The target is a bacterial DUF985 domain-containing protein.

Target sequence: MTKNDWITQLRLEPHPVEGGYFRRAYQSDYLCDDVPYAKTARRLMTSIFYMLTDDSPIGYLHVNHADIMHYFHAGSPLRYLIVHPDGQLQRARLGANPAAGEQLQLLVKGGCWKTAILDAGQFSLLSEAVSPGFQYSDMALITGQELQTRFPALWPELKNYTKEPHDA

Starting nanobody, numbered sequentially along the chain: QVQLQESGGGLVQAGGSLRLSCAASGSSFIYSATGWYRQAPGKQRELLASIEYDGETDYADSVKDRFTISRDNAKNTVYLQINSLKPEDTAVYYCNSDRLTPGVRTEDYWGQGTQVTVSS

The two are predicted to dock like this:
Amino acid sequence: MTKNDWITQLRLEPHPVEGGYFRRAYQSDYLCDDVPYAKTARRLMTSIFYMLTDDSPIGYLHVNHADIMHYFHAGSPLRYLIVHPDGQLQRARLGANPAAGEQLQLLVKGGCWKTAILDAGQFSLLSEAVSPGFQYSDMALITGQELQTRFPALWPELKNYTKEPHDA
Amino acid sequence: QVQLQESGGGLVQAGGSLRLSCAASGSSFIYSATGWYRQAPGKQRELLASIEYDGETDYADSVKDRFTISRDNAKNTVYLQINSLKPEDTAVYYCNSDRLTPGVRTEDYWGQGTQVTVSS
Repeated sequence: MTKNDWITQLRLEPHPVEGGYFRRAYQSDYLCDDVPYAKTARRLMTSIFYMLTDDSPIGYLHVNHADIMHYFHAGSPLRYLIVHPDGQLQRARLGANPAAGEQLQLLVKGGCWKTAILDAGQFSLLSEAVSPGFQYSDMALITGQELQTRFPALWPELKNYTKEPHDA
Repeated sequence: QVQLQESGGGLVQAGGSLRLSCAASGSSFIYSATGWYRQAPGKQRELLASIEYDGETDYADSVKDRFTISRDNAKNTVYLQINSLKPEDTAVYYCNSDRLTPGVRTEDYWGQGTQVTVSS
């Protein structure tokens, strides 16, 4: 299946914040009331299809309160860069070939910044599962200036993967 | 920083309706969750409704059939339509906006409130 076949079959839309394409595939009817960082209840779990493409190859650097498990489906492998709270950079690849060091599942714990990059090929298709369930108020983009201030040693490598929040 | 200004309150007869507005200025509003709260004299402040950037809403059971929250991201404004008003809805209505920061802390902001008075 081509990039456009996947977009059509899965009814993917451009991601309004992080780049790439997505669609919410599942959200739990169960609500959790006692999530420490949340003023309102969170769904027990949410999941999306997520797709990076040659025309939108960057999942821009952001942090989430909740843990995110990534599941590879199809296409080219993705390069993940993950900044831990202490400033350590973790490098990983999500993809179909464990013998090449690619992971079929990749956990990014809450409180870590992540970015995903499609270096080659036309697309990479995956799912993300988030628990407690995802809401936009639980995520934040990081500006280039904030990245340079907070993690100056990482600035040269990560500067092209930051995205400024838009004011409406 | 974010500043929030409520408007649209006033005196209304029972059974009537009002549309409250929460206008935001300052830093980015678009990714914030916005909640409407109310506080009657002698009572605790209570959450009535909340709305996320993508339009996902949550309502308290006590108001979900009469109140509707909505947002206009182009105007940085969140609305609360309050219908079929009862004397017990008399309160100061507050908006609150919160979001995760890149420093992995939640910041929140409160407006000064708008009075809603429902006469019998």

Every structure and every effect on binding described here is a computational prediction, not a measurement.

Trial 1 makes Glu56Phe in the binder's CDR2, where the glutamate forms a salt bridge with target Arg43. Predicted affinity is essentially unchanged, and the starting nanobody remains the working design. The phenylalanine lies against target Leu31, Arg43 and Gln135, while several other contacts rearrange. The new packing probably makes up for the lost charge pair.

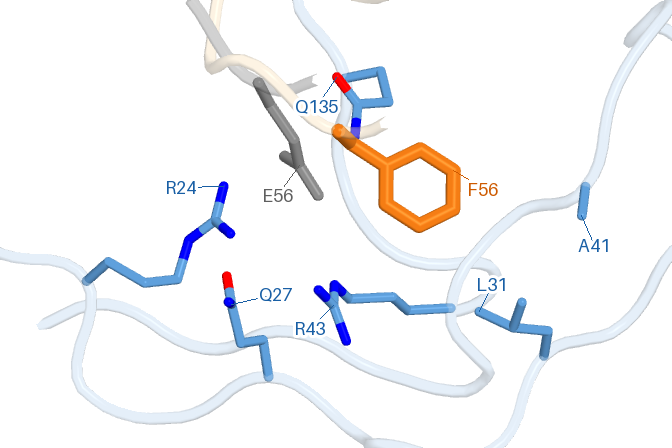
Glu56Phe near target Leu31, Arg43 and Gln135, with the old side chain gray, the new one orange and target residues blue. Each close-up shows one of several predicted models, with close polar atoms joined by dashes; only those that persist from model to model count as bonds in the text.

Trial 2 is Leu100Met in CDR3. The leucine sits among target Val63, Asn64, His65, Asp138 and Met139, and its backbone hydrogen-bonds to that of target Ser137. The variant ranks about level with the working design and is not kept. Methionine preserves all of this and also reaches target Ala140, so the site seems to accept either hydrophobic side chain.

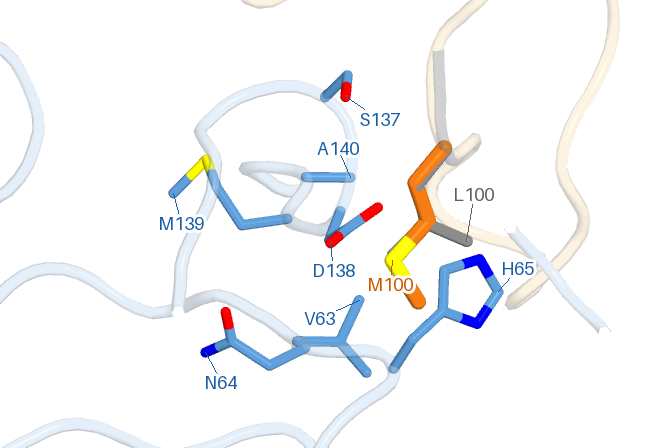
Leu100Met among target Val63, His65, Met139 and Ala140.

In trial 3, Asp58Trp replaces a CDR2 aspartate that only grazes target Thr40 and Ala41. Predicted affinity increases, and this becomes the working design. The tryptophan rests against both residues, probably because its broad ring spans a gap that the short carboxylate leaves open. Elsewhere, binder Asp98 gains a salt bridge to target Lys39 and binder Thr106 loses its hydrogen bond to target His65, so the effect may not be purely local.

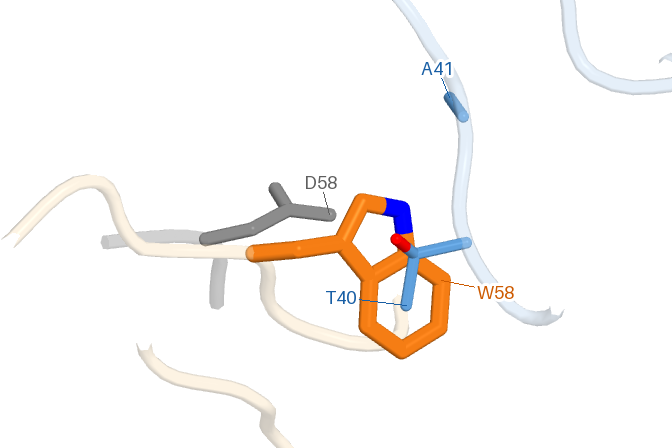
Asp58Trp beside target Thr40 and Ala41.

Trial 4 combines Asn96Ala + Thr101Met in CDR3. The asparagine hydrogen-bonds to target Lys39, and the threonine brushes target Val63 and Ala140. The result is a poorer predicted binder and is set aside. Met101 settles against target Ala140, but Ala96 has no lasting contact. The lost hydrogen bond may outweigh the added packing, although the two effects cannot be separated.

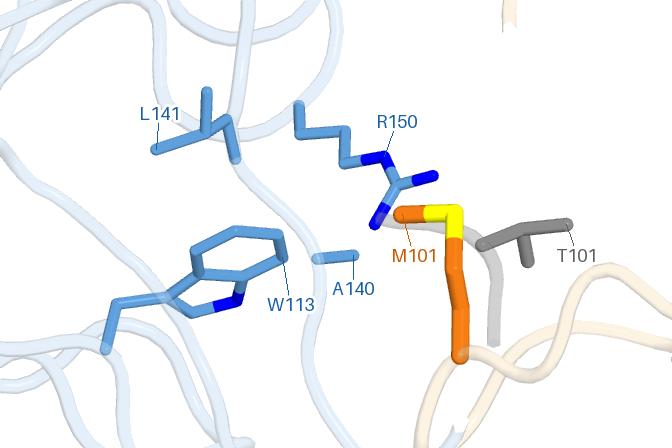
Thr101Met with target Trp113, Ala140, Leu141 and Arg150.

Trial 5, Tyr53Val, changes a CDR2 residue that leans on target Tyr136. It ranks lower, so the tyrosine stays. Valine still touches the same target ring, as binder Tyr31 now does too, and no lost contact explains the decline. A small branched side chain may simply cover an aromatic surface less well than another ring does.

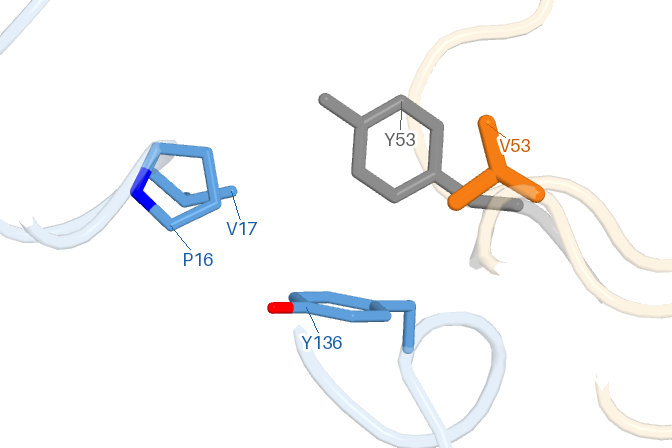
Tyr53Val near target Pro16, Val17 and Tyr136.

Trial 6 makes Val104Phe in CDR3, where the working design's valine has only glancing contact with target Val63 and Gly111. This is a better predicted binder, and the mutation is carried forward alongside Trp58. The phenylalanine fits against target Val63, His65 and Gly111. Its longer reach and flat face probably bury a patch that valine leaves partly exposed.

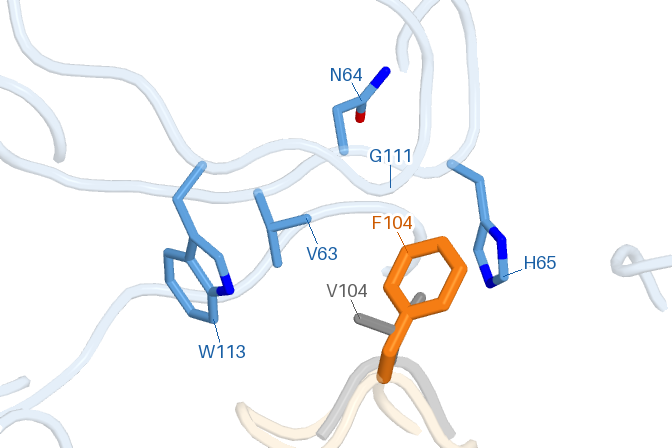
Val104Phe with target Val63, His65, Gly111 and Trp113.

Trial 7 pairs Ala33Val + Gly103Tyr. The CDR1 alanine just reaches target Ser137, and the CDR3 glycine skims target Arg150. Predicted affinity decreases, and neither mutation is kept. Each new side chain makes fuller contact with the same partner, so the contacts alone do not account for the loss. Crowding at binder position 33 or the loss of glycine's backbone freedom could be responsible.

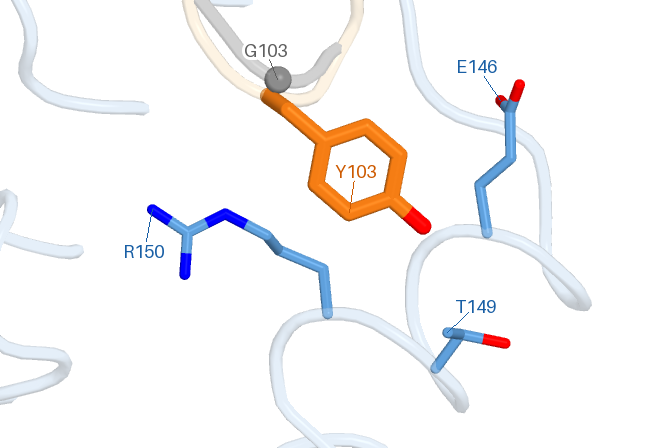
Gly103Tyr near target Glu146, Thr149 and Arg150.

In trial 8, Ile30Arg alters a CDR1 residue lying against His166 and Asp167 in the target's C-terminal tail. The ranking hardly moves, and isoleucine is retained. Arginine gives up that packing for a hydrogen bond to the backbone of target Ala168, apparently an even exchange.

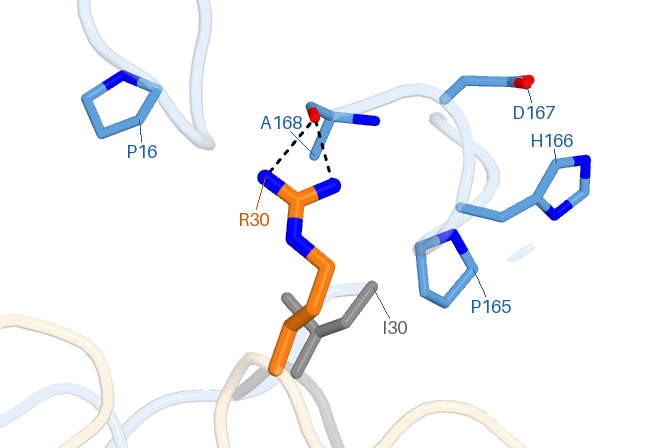
Ile30Arg beside target His166, Asp167 and Ala168.

Trial 9 is Glu56Asn, again at the glutamate that pairs with target Arg43. The variant ranks lower and is dropped. Asparagine makes only faint contact with target Gln27 and Gln135, and binder Ile30 and Pro102 lose some packing. Taken with trial 1, this suggests that the position can work through either a salt bridge or a large packing surface, and a short neutral amide supplies neither.

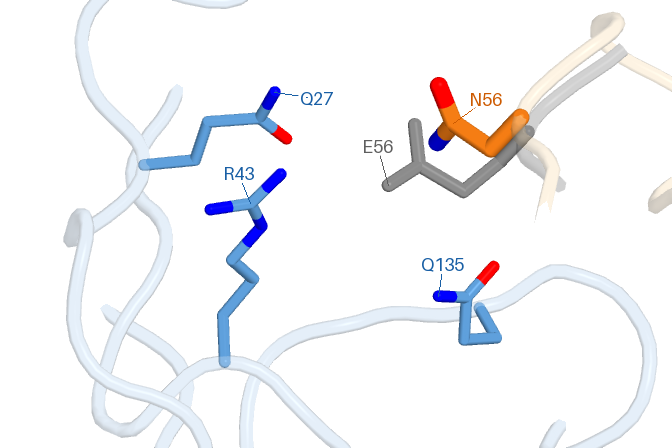
Glu56Asn with target Gln27, Arg43 and Gln135.

Trial 10 makes Ala33Thr, at the alanine that lightly touches target Ser137. Predicted affinity decreases sharply, and the working design stands. The threonine hydrogen-bonds to that serine, but binder Glu52 loses its hydrogen bond to the serine's backbone. A beta-branched residue here probably disturbs a closely fitted polar arrangement, which would also be consistent with the valine in trial 7. A new hydrogen bond need not help if it displaces an existing one.

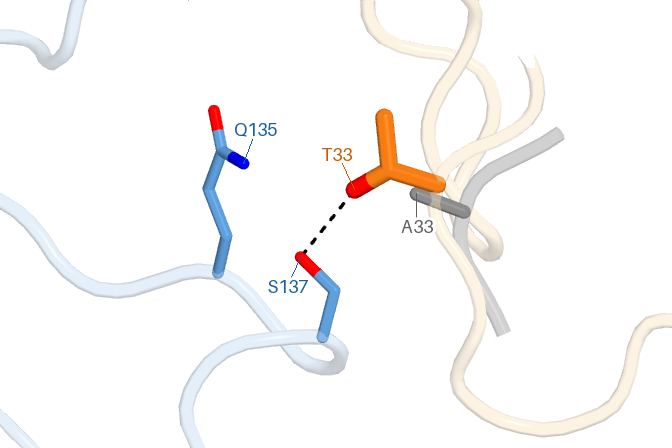
Ala33Thr next to target Gln135 and Ser137.

Trial 11, Pro102Trp, replaces a CDR3 proline nestled against target Trp113, Ile142 and Glu146. It gives a poorer predicted binder, so proline remains. The tryptophan contacts target Ile142, Glu146 and Arg150, hydrogen-bonds to the glutamate, and bonds through its backbone to target Trp113. These contacts look favorable and do not explain the result. The loop may depend on proline's rigidity, and binder Ile30 also loses touch with target Asp167.

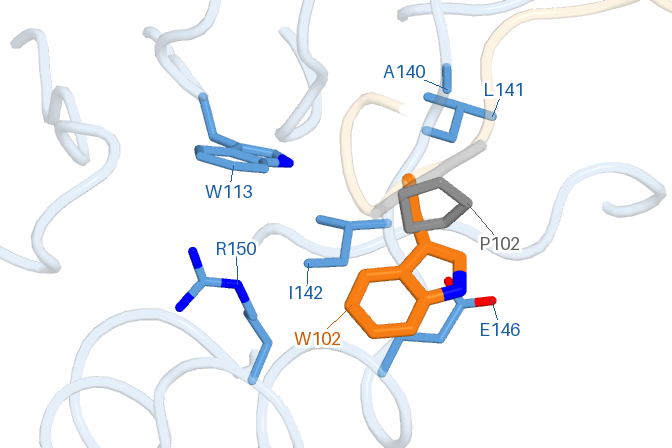
Pro102Trp among target Trp113, Ile142, Glu146 and Arg150.

Trial 12 brings Asp98Tyr + Phe104Pro into CDR3. The aspartate has a salt bridge to target Lys39, and the phenylalanine covers target Val63, His65 and Gly111. The pair ranks lower and is discarded. Tyr98 still lies along the lysine and hydrogen-bonds to the backbone of target Tyr37, whereas Pro104 scarcely reaches target Val63. Losing the phenylalanine ring is a plausible cause, but neither mutation is isolated.

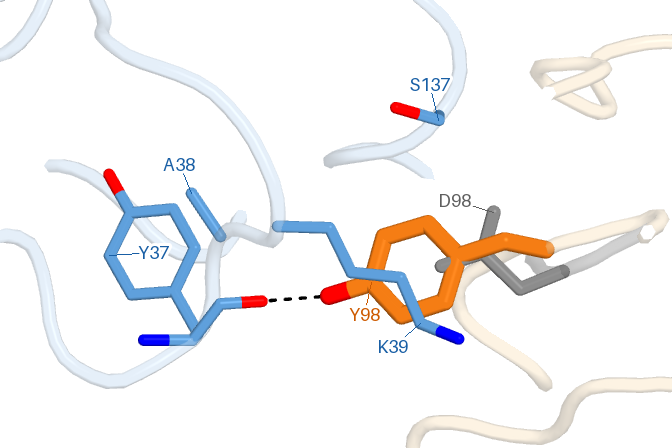
Asp98Tyr near target Tyr37, Ala38 and Lys39.

Trial 13 combines Ile30Arg + Phe104Ala, changing the isoleucine on the target's tail and the ring over target Val63, His65 and Gly111. Predicted affinity decreases, leaving the working design as it is. Arg30 touches target His166, Ala104 meets only target Trp113, and nearby contacts shift, with binder Asp98 losing its salt bridge. Because Ile30Arg alone makes little difference, removing the ring is the likelier cause.

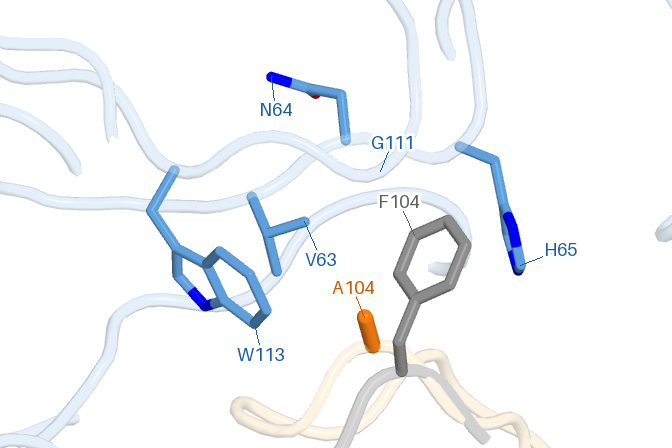
Phe104Ala with target Val63, His65, Gly111 and Trp113.

Trial 14 is Ser28Gly + Asp98Arg. The CDR1 serine has no persistent contact, while the aspartate pairs with target Lys39. The variant ranks higher, and both mutations enter the working design. The backbone of Gly28 now hydrogen-bonds to target Asp167. Arg98 lies along target Lys39, placing two positive charges close together; binder Asp108 loses its salt bridge to that lysine, and binder Pro102 parts from target Ile142. The charge changes would suggest the opposite outcome. Glycine's flexibility or packing by arginine's long chain may compensate, but neither mutation can be credited alone.

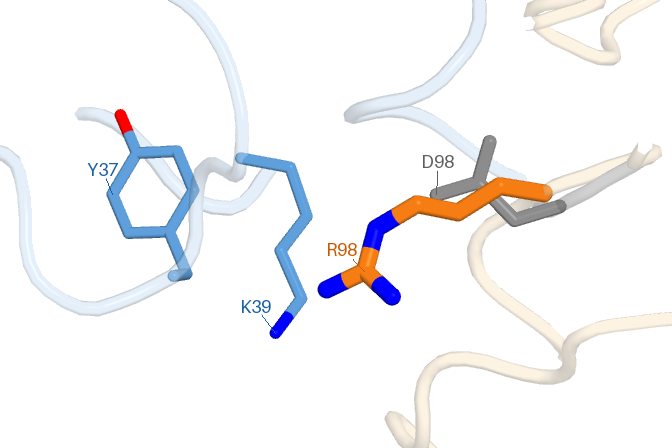
Asp98Arg beside target Tyr37 and Lys39.

Trial 15 makes Gly26Leu + Ser27Asn in CDR1, where the glycine has no stable partner and the serine only brushes target Asp167. Predicted affinity stays about the same, and the pair is not adopted. Neither new residue holds a contact with the target, probably because this stretch lies at the margin of the interface.

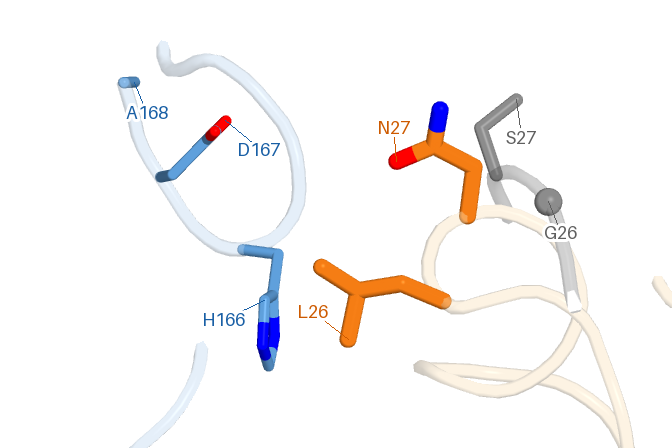
Gly26Leu + Ser27Asn with target His166, Asp167 and Ala168.

The best design overall is the one from trial 14, carrying Ser28Gly + Asp58Trp + Asp98Arg + Val104Phe. It ranks far higher than the starting nanobody, and its interface is predicted with confidence.

Final sequence: QVQLQESGGGLVQAGGSLRLSCAASGSGFIYSATGWYRQAPGKQRELLASIEYDGETWYADSVKDRFTISRDNAKNTVYLQINSLKPEDTAVYYCNSRRLTPGFRTEDYWGQGTQVTVSS

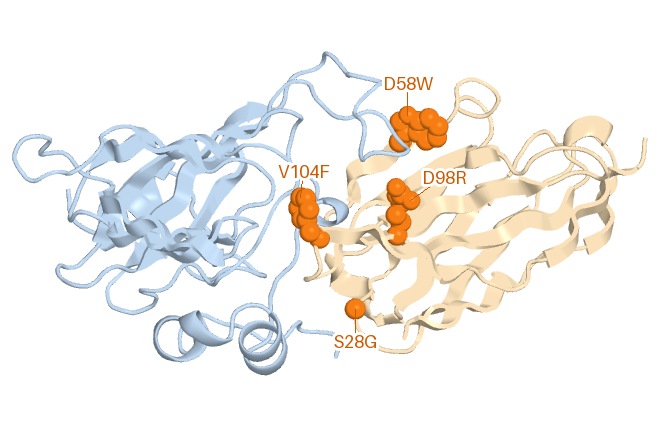
The final complex, with the target pale blue, the binder pale orange and the side chains that differ from the start as orange spheres.

Against this target, the predictions favor aromatic side chains at two places where smaller ones fall short: binder Trp58 on target Thr40 and Ala41, and binder Phe104 on target Val63, His65 and Gly111. These add to a core around target Ser137, which takes hydrogen bonds from binder Glu52 and the backbones of binder Tyr31 and Leu100. Around that core, the favored binder has tyrosine at 53 against target Tyr136, leucine or methionine at 100, proline at 102, and glutamate or phenylalanine at 56 to engage target Arg43. Binder Gly28 and Arg98 are supported only as a pair, while positions 26, 27 and 30 tolerate the substitutions tried.

The predictions argue against shrinking binder residues 53 or 104, putting a short amide at 56, and above all replacing Ala33 with threonine. Nor do they reward bulk everywhere: tryptophan at 102 adds contacts yet lowers predicted affinity. Larger side chains seem to help where they fill open space and leave the existing core intact.